Antibody Fv design against a Coprothermobacter MobA-like protein

The target is the MobA-like NTP transferase domain-containing protein from Coprothermobacter, possibly a single domain of it.

Target sequence: MASSTAVVILCGGVSRRLGVSKALLQVKGKPLFKVVEENLSPLGLPVYLVSKVPFESGEIPLILDIFEADTPLAGVLTALSTLQYQNYLFTAVDMPVLPKEAVVPLLEYHCEHESSVFYSINGFLQPFPSLVQSSVVNHILTCYQHRFYKLTEVFSSIPHVLLPFMGDPNVFLNVNTWKDWEGFNSSAPNYCPMHEHFA

Starting Fv, numbered sequentially along each chain (H: marks heavy, L: marks light, and target residues have no prefix): VH: QVQLVQSGAEVKKPGSSVKVSCKSSGGTITGGRVSWVRQAPGQGLDWMGGINPVKQTPAYAQKFQGRVTISADIFSNTAYMELNSLTSEDTAVYFCARRLDDPTYPGMGVWGQGTTVTVSS VL: QSALTQPPAVSGTPGQRVTISCSGSDSIIEALYINWYQQFPGTAPKLLIYSDNQRPSVVPDRFSGSKSGTSASLAISGLQSEDEAEYYCAAFDYRLRANVFGGGTQLTVL

Modelled complex:
């Protein structure tokens, strides 16, 4: 019997640098959220957006973040609190080059160990992409209520297994600035500049 | 290095059951999911199911659902596969397999030697 | 029916390069990693290639794997007589929590 899993793309709120949600940045004529959704939709899992602000998301369900703090942990907790899946594959909207192949090992390793799964790179836990079991929601809520927001520390404190990432860490690159985003949009397909090749 | 050692060959009559054991040596059975794969004479590999020995959660291939029971005993370091209502079509070599302990190596890197089950009247 | 299709047989001569194909019928195969197993008569399978194109250190570098879309390939360069075996592609389908094997390909070295 297969367990239920949903993909959750964390969109955050309005970017101070950009004045709009990062999810709406144009990458090759598409909003960033659509680029990320299209990379992962071939997984055949339900896909949700979690955002602090509303925006037009077409047919992709958008869940408004119900927790006030400006932290990705709020978006994680919103998904865990409002959706009815056993497991959640979390990613950030600002990973436009994350391919489906980079997340399949999390799903496989979860099936092996029936646990939350995080990649490690050079011994460091990567908060995204990640697979998080719904069973940890009360622990995450407690961390949030005590203002303990650092994802690497929160995720390290729940039951989990680490999976060393053996692929090209450049698949985790973020779009970091308006200038880099414009260079990316005009010259390279879904490739982000090489500002951070590990999380 | 972990090894999987299976029980010996069996000859069974149609309608009976067989239970094959798979004992881990050189390491614990708890390092990952234990799978069962069968191979009829001259045929390919056919995944039957598997179990997480720690969580005791089996999964079964659809064609075997209802006829196969897969179990594991972590104290004896042994997994089991029981197949019921045998027919001559169940004559095959039955393998247990699992991943290597190193998490960077997916796939079934460790295999038992196989157990021949012959079903004849 | 297997979601992974292999030719039933392939042949080559020593020193030749041969390939064995593995085609997925379900679009999910594009997302999944393909593993390859080598099996000699009367023995258990051996993991030859994992994650499409990764080779365990004990496997000679003349074995290589690749994947594009739902199609995967095992290549053997510098073919040797001891390479005569059956070869299986496989994937783990996380939706079903199940392993899927291809039908197998018998390699004959002439």
């Amino acid at each position: 019997m297969a367990s239920s899993t949903a993909v959750v793309i964390l969109c955050g709120g309005v970017s101070r640098r950009l004045g709009v949600s990062k999810a709406l940045l144009q990458v090759k004529g598409k909003p960033l959220f659509k680029v990320v959704e299209e990379n992962l939709s071939p997984l055949g899992l339900p896909v949700y957006l979690v955002s602090k602000v509303p925006f037009e998301s077409g047919e992709i369900p958008l869940i408004l973040d119900i927790f006030e703090a400006d932290t990705p942990l709020a978006g994680v907790l919103t998904a865990l609190s409002t959706l009815q899946y056993q497991n959640y594959l979390f990613t950030a909207v600002d990973m436009p080059v994350l391919p489906k192949e980079a997340v399949v090992p999390l799903l496989e390793y979860h099936c092996e160990h029936e646990s939350s799964v995080f990649y490690s790179i050079n011994g460091f836990l990567q908060p995204f992409p990640s697979l998080v079991q719904s069973s940890v929601v009360n622990h995450i809520l407690t961390c949030y209520q005590h203002r303990f927001y650092k994802l690497t520390e929160v995720f390290s404190s729940i039951p989990h297994v680490l999976l060393p990432f053996m692929g090209d860490p450049n698949v985790f690159l973020n779009v970091n600035t308006w200038k880099d985003w414009e260079g990316f949009n005009s010259s390279a397909p879904n490739y982000c500049p090489m500002h951070e090749h590990f999380a | 290095q972990v090894q999987l050692v299976q029980s010996g060959a069996e000859v069974k009559k149609p309608g009976s059951s067989v239970k094959v054991s798979c004992k881990s040596s050189g390491g614990t059975i708890t390092g990952g999911r234990v799978s069962w794969v069968r191979q009829a004479p001259g045929q390919g590999l056919d995944w039957m199911g598997g179990i997480n020995p720690v969580k005791q959660t089996p999964a079964y291939a659809q064609k075997f659902q209802g006829r196969v029971t897969i179990s594991a005993d972590i104290f004896s370091n042994t997994a089991y596969m029981e197949l019921n209502s045998l027919t001559s079509e169940d004559t095959a070599v039955y393998f247990c397999a699992r991943r290597l302990d190193d998490p960077t190596y997916p796939g079934m890197g460790v295999w038992g030697q196989g157990t021949t089950v012959t079903v004849s009247s | 029916q297997s979601a992974l299709t292999q030719p039933p047989a392939v042949s080559g001569t020593p020193g030749q390069r041969v390939t064995i194909s593995c085609s997925g019928s379900d679009s999910i195969i594009e997302a999944l990693y393909i593993n390859w197993y080598q099996q000699f008569p009367g023995t258990a399978p051996k993991l030859l290639i994992y994650s499409d194109n990764q080779r365990p250190s004990v496997v000679p570098d003349r074995f290589s794997g690749s994947k594009s879309g739902t199609s995967a390939s095992l290549a053997i360069s510098g073919l040797q007589s001891e390479d005569e075996a059956e070869y299986y592609c496989a994937a783990f389908d996380y939706r079903l929590r199940a392993n899927v094997f291809g039908g197998g390909t018998q390699l004959t070295v002439l």

All structures and binding effects described here are computed, not measured.

The first step is H:G107A, in CDR-H3. Once it is made, the binder is predicted to grip the target far more loosely than the baseline, which at this point is the starting design. H:Gly107 has no steady contact with the target, yet the alanine variant has no reliable bound pose, so the contacts do not explain the loss. Glycine can adopt backbone angles that other residues cannot, and the loop may depend on that freedom.

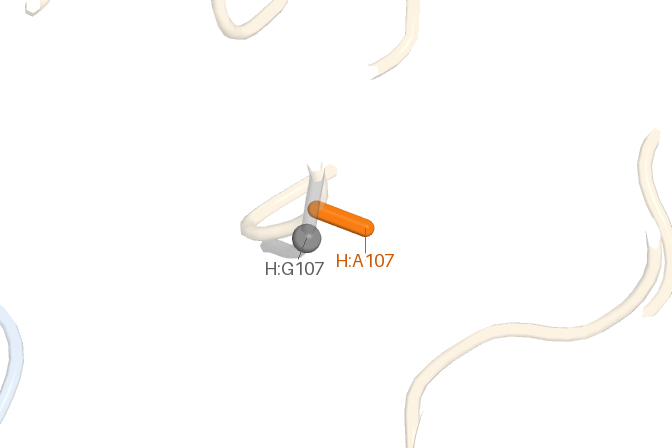
H:G107A with no target residue near enough to draw; in all close-ups the old side chain is gray, the new one orange and target residues blue. Each close-up shows one of several predicted models, with close polar atoms joined by dashes; some don't hold up in repeat predictions, and the text doesn't count them.

The next step is H:N52D, in CDR-H2. The predicted outcome, compared with the baseline, is a large loss. H:Asn52 hydrogen-bonds to the backbone of Glu112, and with aspartate the model finds no convincing placement for the binder. Aspartate has nearly the same shape but cannot donate a hydrogen bond, and it brings a negative charge close to Glu112 and Glu114. Either could account for the result.

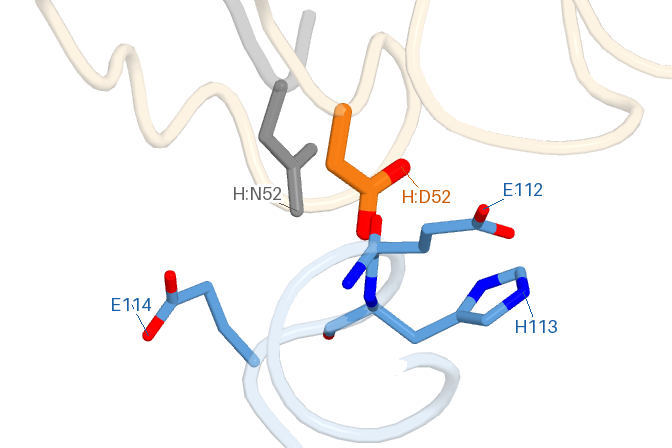
H:N52D with target residues Glu112, His113 and Glu114.

Owing to L:Y94G, in CDR-L3, the modeled complex weakens greatly. L:Tyr94 packs against Leu45 and Leu107 while hydrogen-bonding to the backbone of Leu43, a good use of a greasy ring with a polar tip. Glycine offers neither, and the variant's pose is uncertain. The likely reading is that this leucine-rich patch needs to be filled.

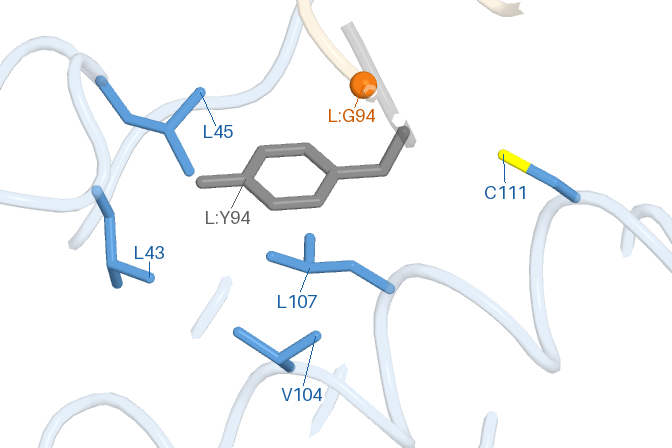
L:Y94G overlaid on the earlier pose, with Leu43, Leu45, Val104, Leu107 and Cys111.

The modeled complex suggests that H:T104L/L:Y94W greatly loosens binding relative to the baseline. H:Thr104, in CDR-H3, rests against Pro164 and Met166, and L:Tyr94 occupies the leucine patch. Both replacements are larger and lack the original hydroxyl, and no trustworthy pose emerges. Crowding or the loss of the hydrogen bond to Leu43 is plausible, but the effect cannot be assigned to either substitution alone.

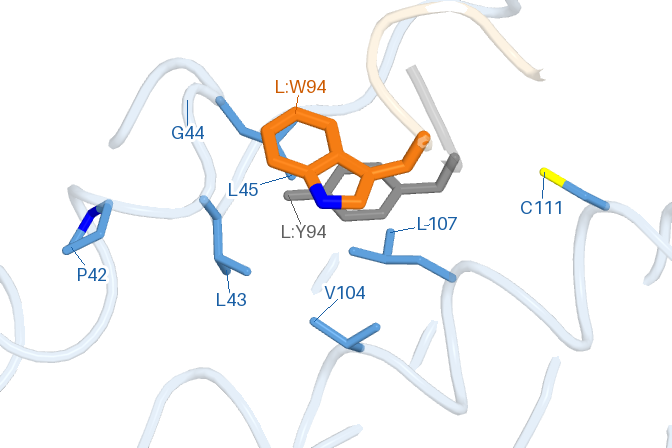
L:Y94W overlaid on the earlier pose, with nearby target residues including Leu43, Leu45, Val104 and Leu107.

Next comes L:F92Y, in CDR-L3. Predicted affinity for the target worsens sharply. L:Phe92 lies against Glu108 and Cys111 on a target helix, whereas the tyrosine variant cannot be placed with confidence. The only addition is a hydroxyl, which suggests that the spot has no room for a longer side chain or no partner for a buried polar group.

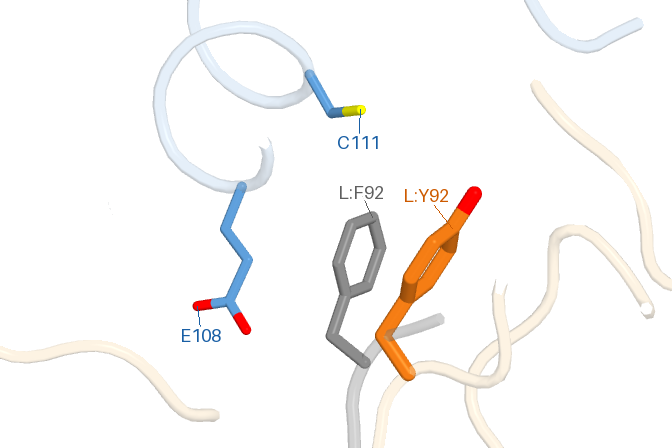
L:F92Y overlaid on the earlier pose, with Glu108 and Cys111.

Carrying H:P103T, in CDR-H3, the binder is expected to attach much less firmly. H:Pro103 packs against Tyr109 and Pro164, between a helix and a strand of the target, and no dependable pose remains with threonine. Proline provides a nonpolar ring and also restrains the backbone, so the substitution probably costs both packing and loop shape. None of the substitutions so far is kept.

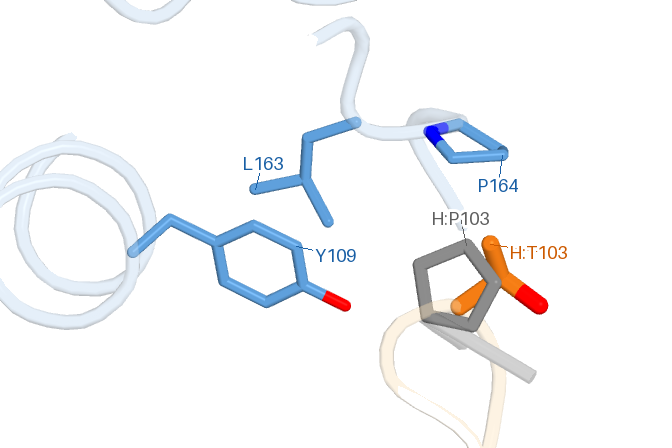
H:P103T with Tyr109, Leu163 and Pro164.

Once H:G32A is made in CDR-H1, the binder is predicted to grip the target more tightly than the baseline does. Glycine and alanine both only graze Glu112. Elsewhere, H:Asn52 gains a hydrogen bond to Glu114, while L:Arg97 loses its salt bridge to the same residue. The methyl group may steady the loop or shift the binder a little, although the contacts give no clear cause. This variant becomes the baseline.

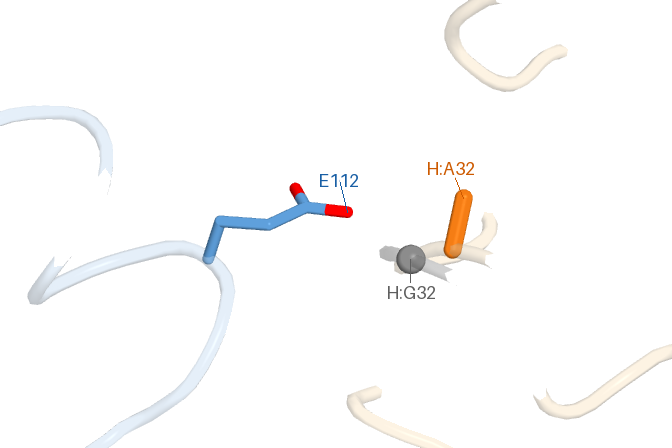
H:G32A with Glu112.

For H:Y105S, in CDR-H3, the computed outcome against the new baseline is a large loss. H:Tyr105 makes no lasting contact with the target, but the serine variant lacks a credible pose. No lost contact accounts for this. The ring might support the loop in this particular design, which is only a guess. The substitution is dropped.

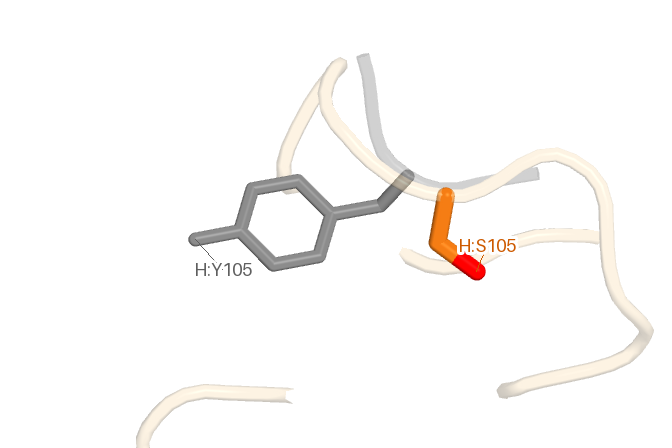
H:Y105S overlaid on the earlier pose, with no target residue near enough to draw.

With L:Y94R/L:R95F, both in CDR-L3, the predicted complex weakens greatly. In the baseline, L:Tyr94 packs against Leu43, Leu45, Val104 and Leu107 and keeps its hydrogen bond to the Leu43 backbone, while L:Arg95 just brushes Leu43, Gly44 and Leu45. The variant has no well-defined pose. A charged arginine is an unlikely fit for such a nonpolar patch, though the phenylalanine may also contribute. The baseline stays as it is.

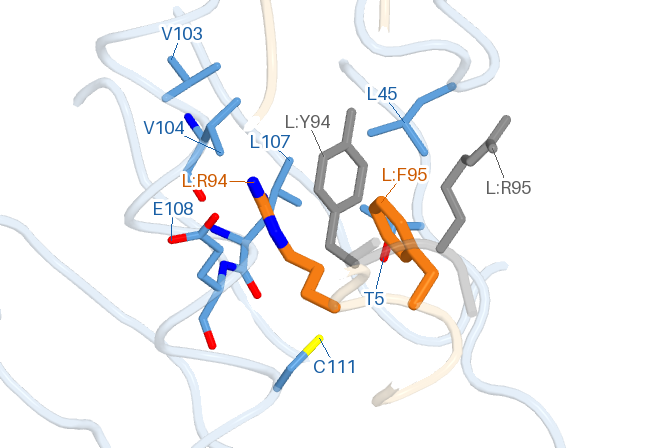
L:Y94R/L:R95F overlaid on the earlier pose, with nearby target residues including Leu45, Val104, Leu107 and Cys111.

Modeling suggests that L:E30R, in CDR-L1, tightens binding relative to the baseline. L:Glu30 packs against Lys100, whereas L:Arg30 forms a hydrogen bond to that lysine through its own backbone. L:Ala31 stops packing against Lys100, and L:Lys67 brings another positive charge near it. Simple charge pairing would favor glutamate here, so the gain may instead reflect how the loop sits. The substitution is carried forward.

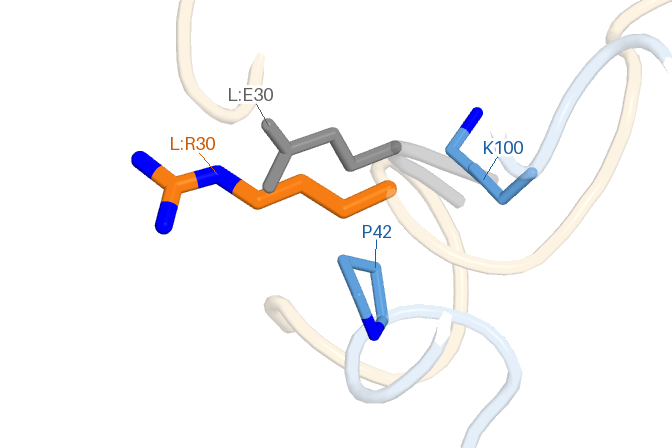
L:E30R with Pro42 and Lys100.

The next step is H:P58T, in CDR-H2. Predicted affinity improves. Neither proline nor threonine touches the target consistently, and the one new contact is in another loop, where H:Thr104 packs against Pro164. The effect therefore appears indirect. Removing the proline may let the backbone relax next to H:Thr57, which hydrogen-bonds to Glu114 in the starting design. The baseline takes on this substitution too.

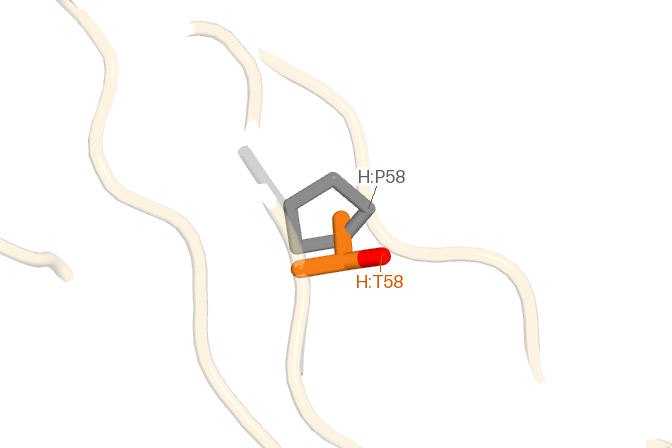
H:P58T, with no target residue near enough to draw.

Carrying H:L100R/H:Y105S, both in CDR-H3, the binder is expected to attach about as firmly as the baseline. Neither position has a steady target contact before or after. H:Y105S alone gave a large predicted loss on an earlier baseline, so the tyrosine is evidently not always required. H:Arg100 may compensate, or the substitutions adopted since then may make the design more tolerant. The pair is not kept.

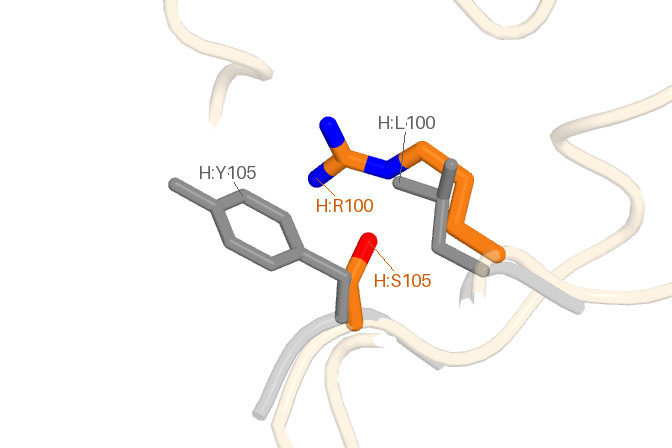
H:L100R/H:Y105S, with no target residue near enough to draw.

Once L:A31S/L:F92I is made, in CDR-L1 and CDR-L3, the binder is predicted to grip the target more tightly than the baseline does. L:Ala31 only skims Pro42, Leu43 and Val104, while the serine hydrogen-bonds to the Pro42 backbone and packs against Leu43. L:Phe92 by now packs only against Cys111, and the smaller, branched isoleucine contacts both Cys111 and Glu108.

The heavy chain also resettles at the end of that target helix. The H:Gly31 backbone hydrogen-bonds to His113, and the H:Arg33 backbone now pairs with the backbone of Glu112 instead of its side chain. H:Asn52 trades its bond to Glu114 for one to the His113 backbone, and H:Lys55 stops packing against Glu114. This step alone cannot show which substitution is responsible. Both enter the baseline.

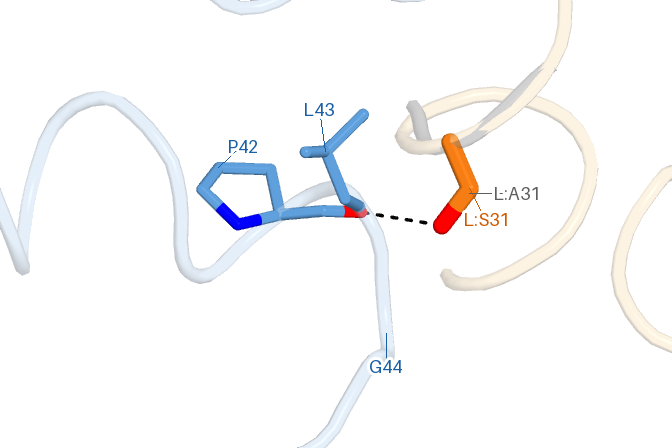
L:A31S with Pro42, Leu43 and Gly44.

The predicted outcome for L:S31A, which restores the alanine while keeping L:Ile92, is a wash against the baseline. The hydrogen bond to Pro42 disappears, packing against Leu43 remains, and H:Lys55 packs against Glu114 again. The serine's hydrogen bond thus seems to add little, which points to L:F92I as the main source of the previous gain. The baseline keeps the serine.

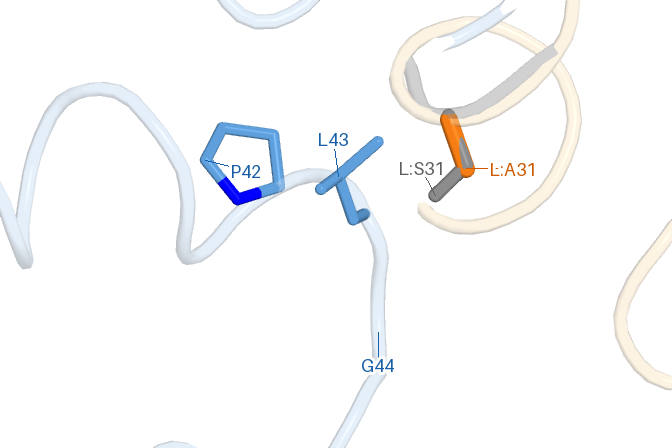
L:S31A with Pro42, Leu43 and Gly44.

The best design overall is H:G32A/H:P58T/L:E30R/L:A31S/L:F92I. It is predicted to bind far better than the starting design, and its interface is modeled with confidence.

Final sequence: VH: QVQLVQSGAEVKKPGSSVKVSCKSSGGTITGARVSWVRQAPGQGLDWMGGINPVKQTTAYAQKFQGRVTISADIFSNTAYMELNSLTSEDTAVYFCARRLDDPTYPGMGVWGQGTTVTVSS VL: QSALTQPPAVSGTPGQRVTISCSGSDSIIRSLYINWYQQFPGTAPKLLIYSDNQRPSVVPDRFSGSKSGTSASLAISGLQSEDEAEYYCAAIDYRLRANVFGGGTQLTVL

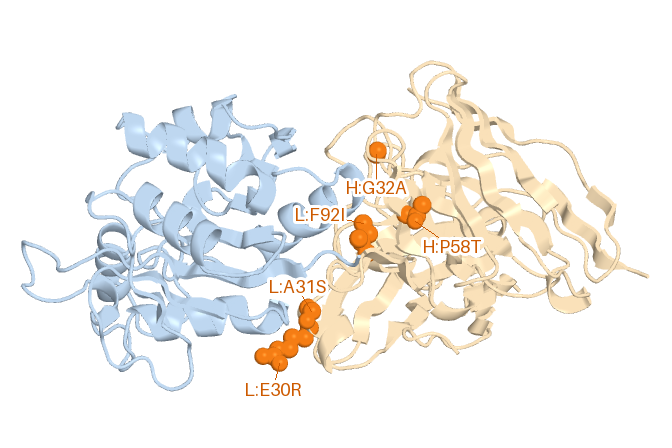
The whole final complex, with the target pale blue, the binder pale orange and side chains that differ from the start as orange spheres.

The predictions favor a binder that lies along the target helix from Lys100 to His113 and covers the neighboring nonpolar patch. That patch, made of Leu43, Leu45, Val104 and Leu107, suits L:Tyr94, with a ring for packing and a hydroxyl for the Leu43 backbone. Every variant that replaces this tyrosine is predicted to bind far worse, although two of them also carry another substitution. Over Glu108 and Cys111, a compact nonpolar residue such as L:Ile92 is preferred. H:Pro103 suits Tyr109 and Pro164, and L:Tyr33, which is never varied, packs along the helix and hydrogen-bonds to the Glu101 backbone.

At the acidic end of the helix, the modeled interface uses hydrogen-bond donors and positive charges. H:Arg99 forms a salt bridge with Glu112 and L:Arg97 with Glu114, while H:Asn52, H:Lys55, H:Thr57 and the CDR-H1 backbone add hydrogen bonds from Glu112 to Glu114. Around the edges, the predictions favor H:Ala32, H:Thr58 and L:Arg30, and accept either alanine or serine at L:31. They argue against aspartate at H:52, tyrosine at L:92 and threonine at H:103. They also favor keeping H:Gly107, since even a residue with no steady target contact can matter to predicted binding.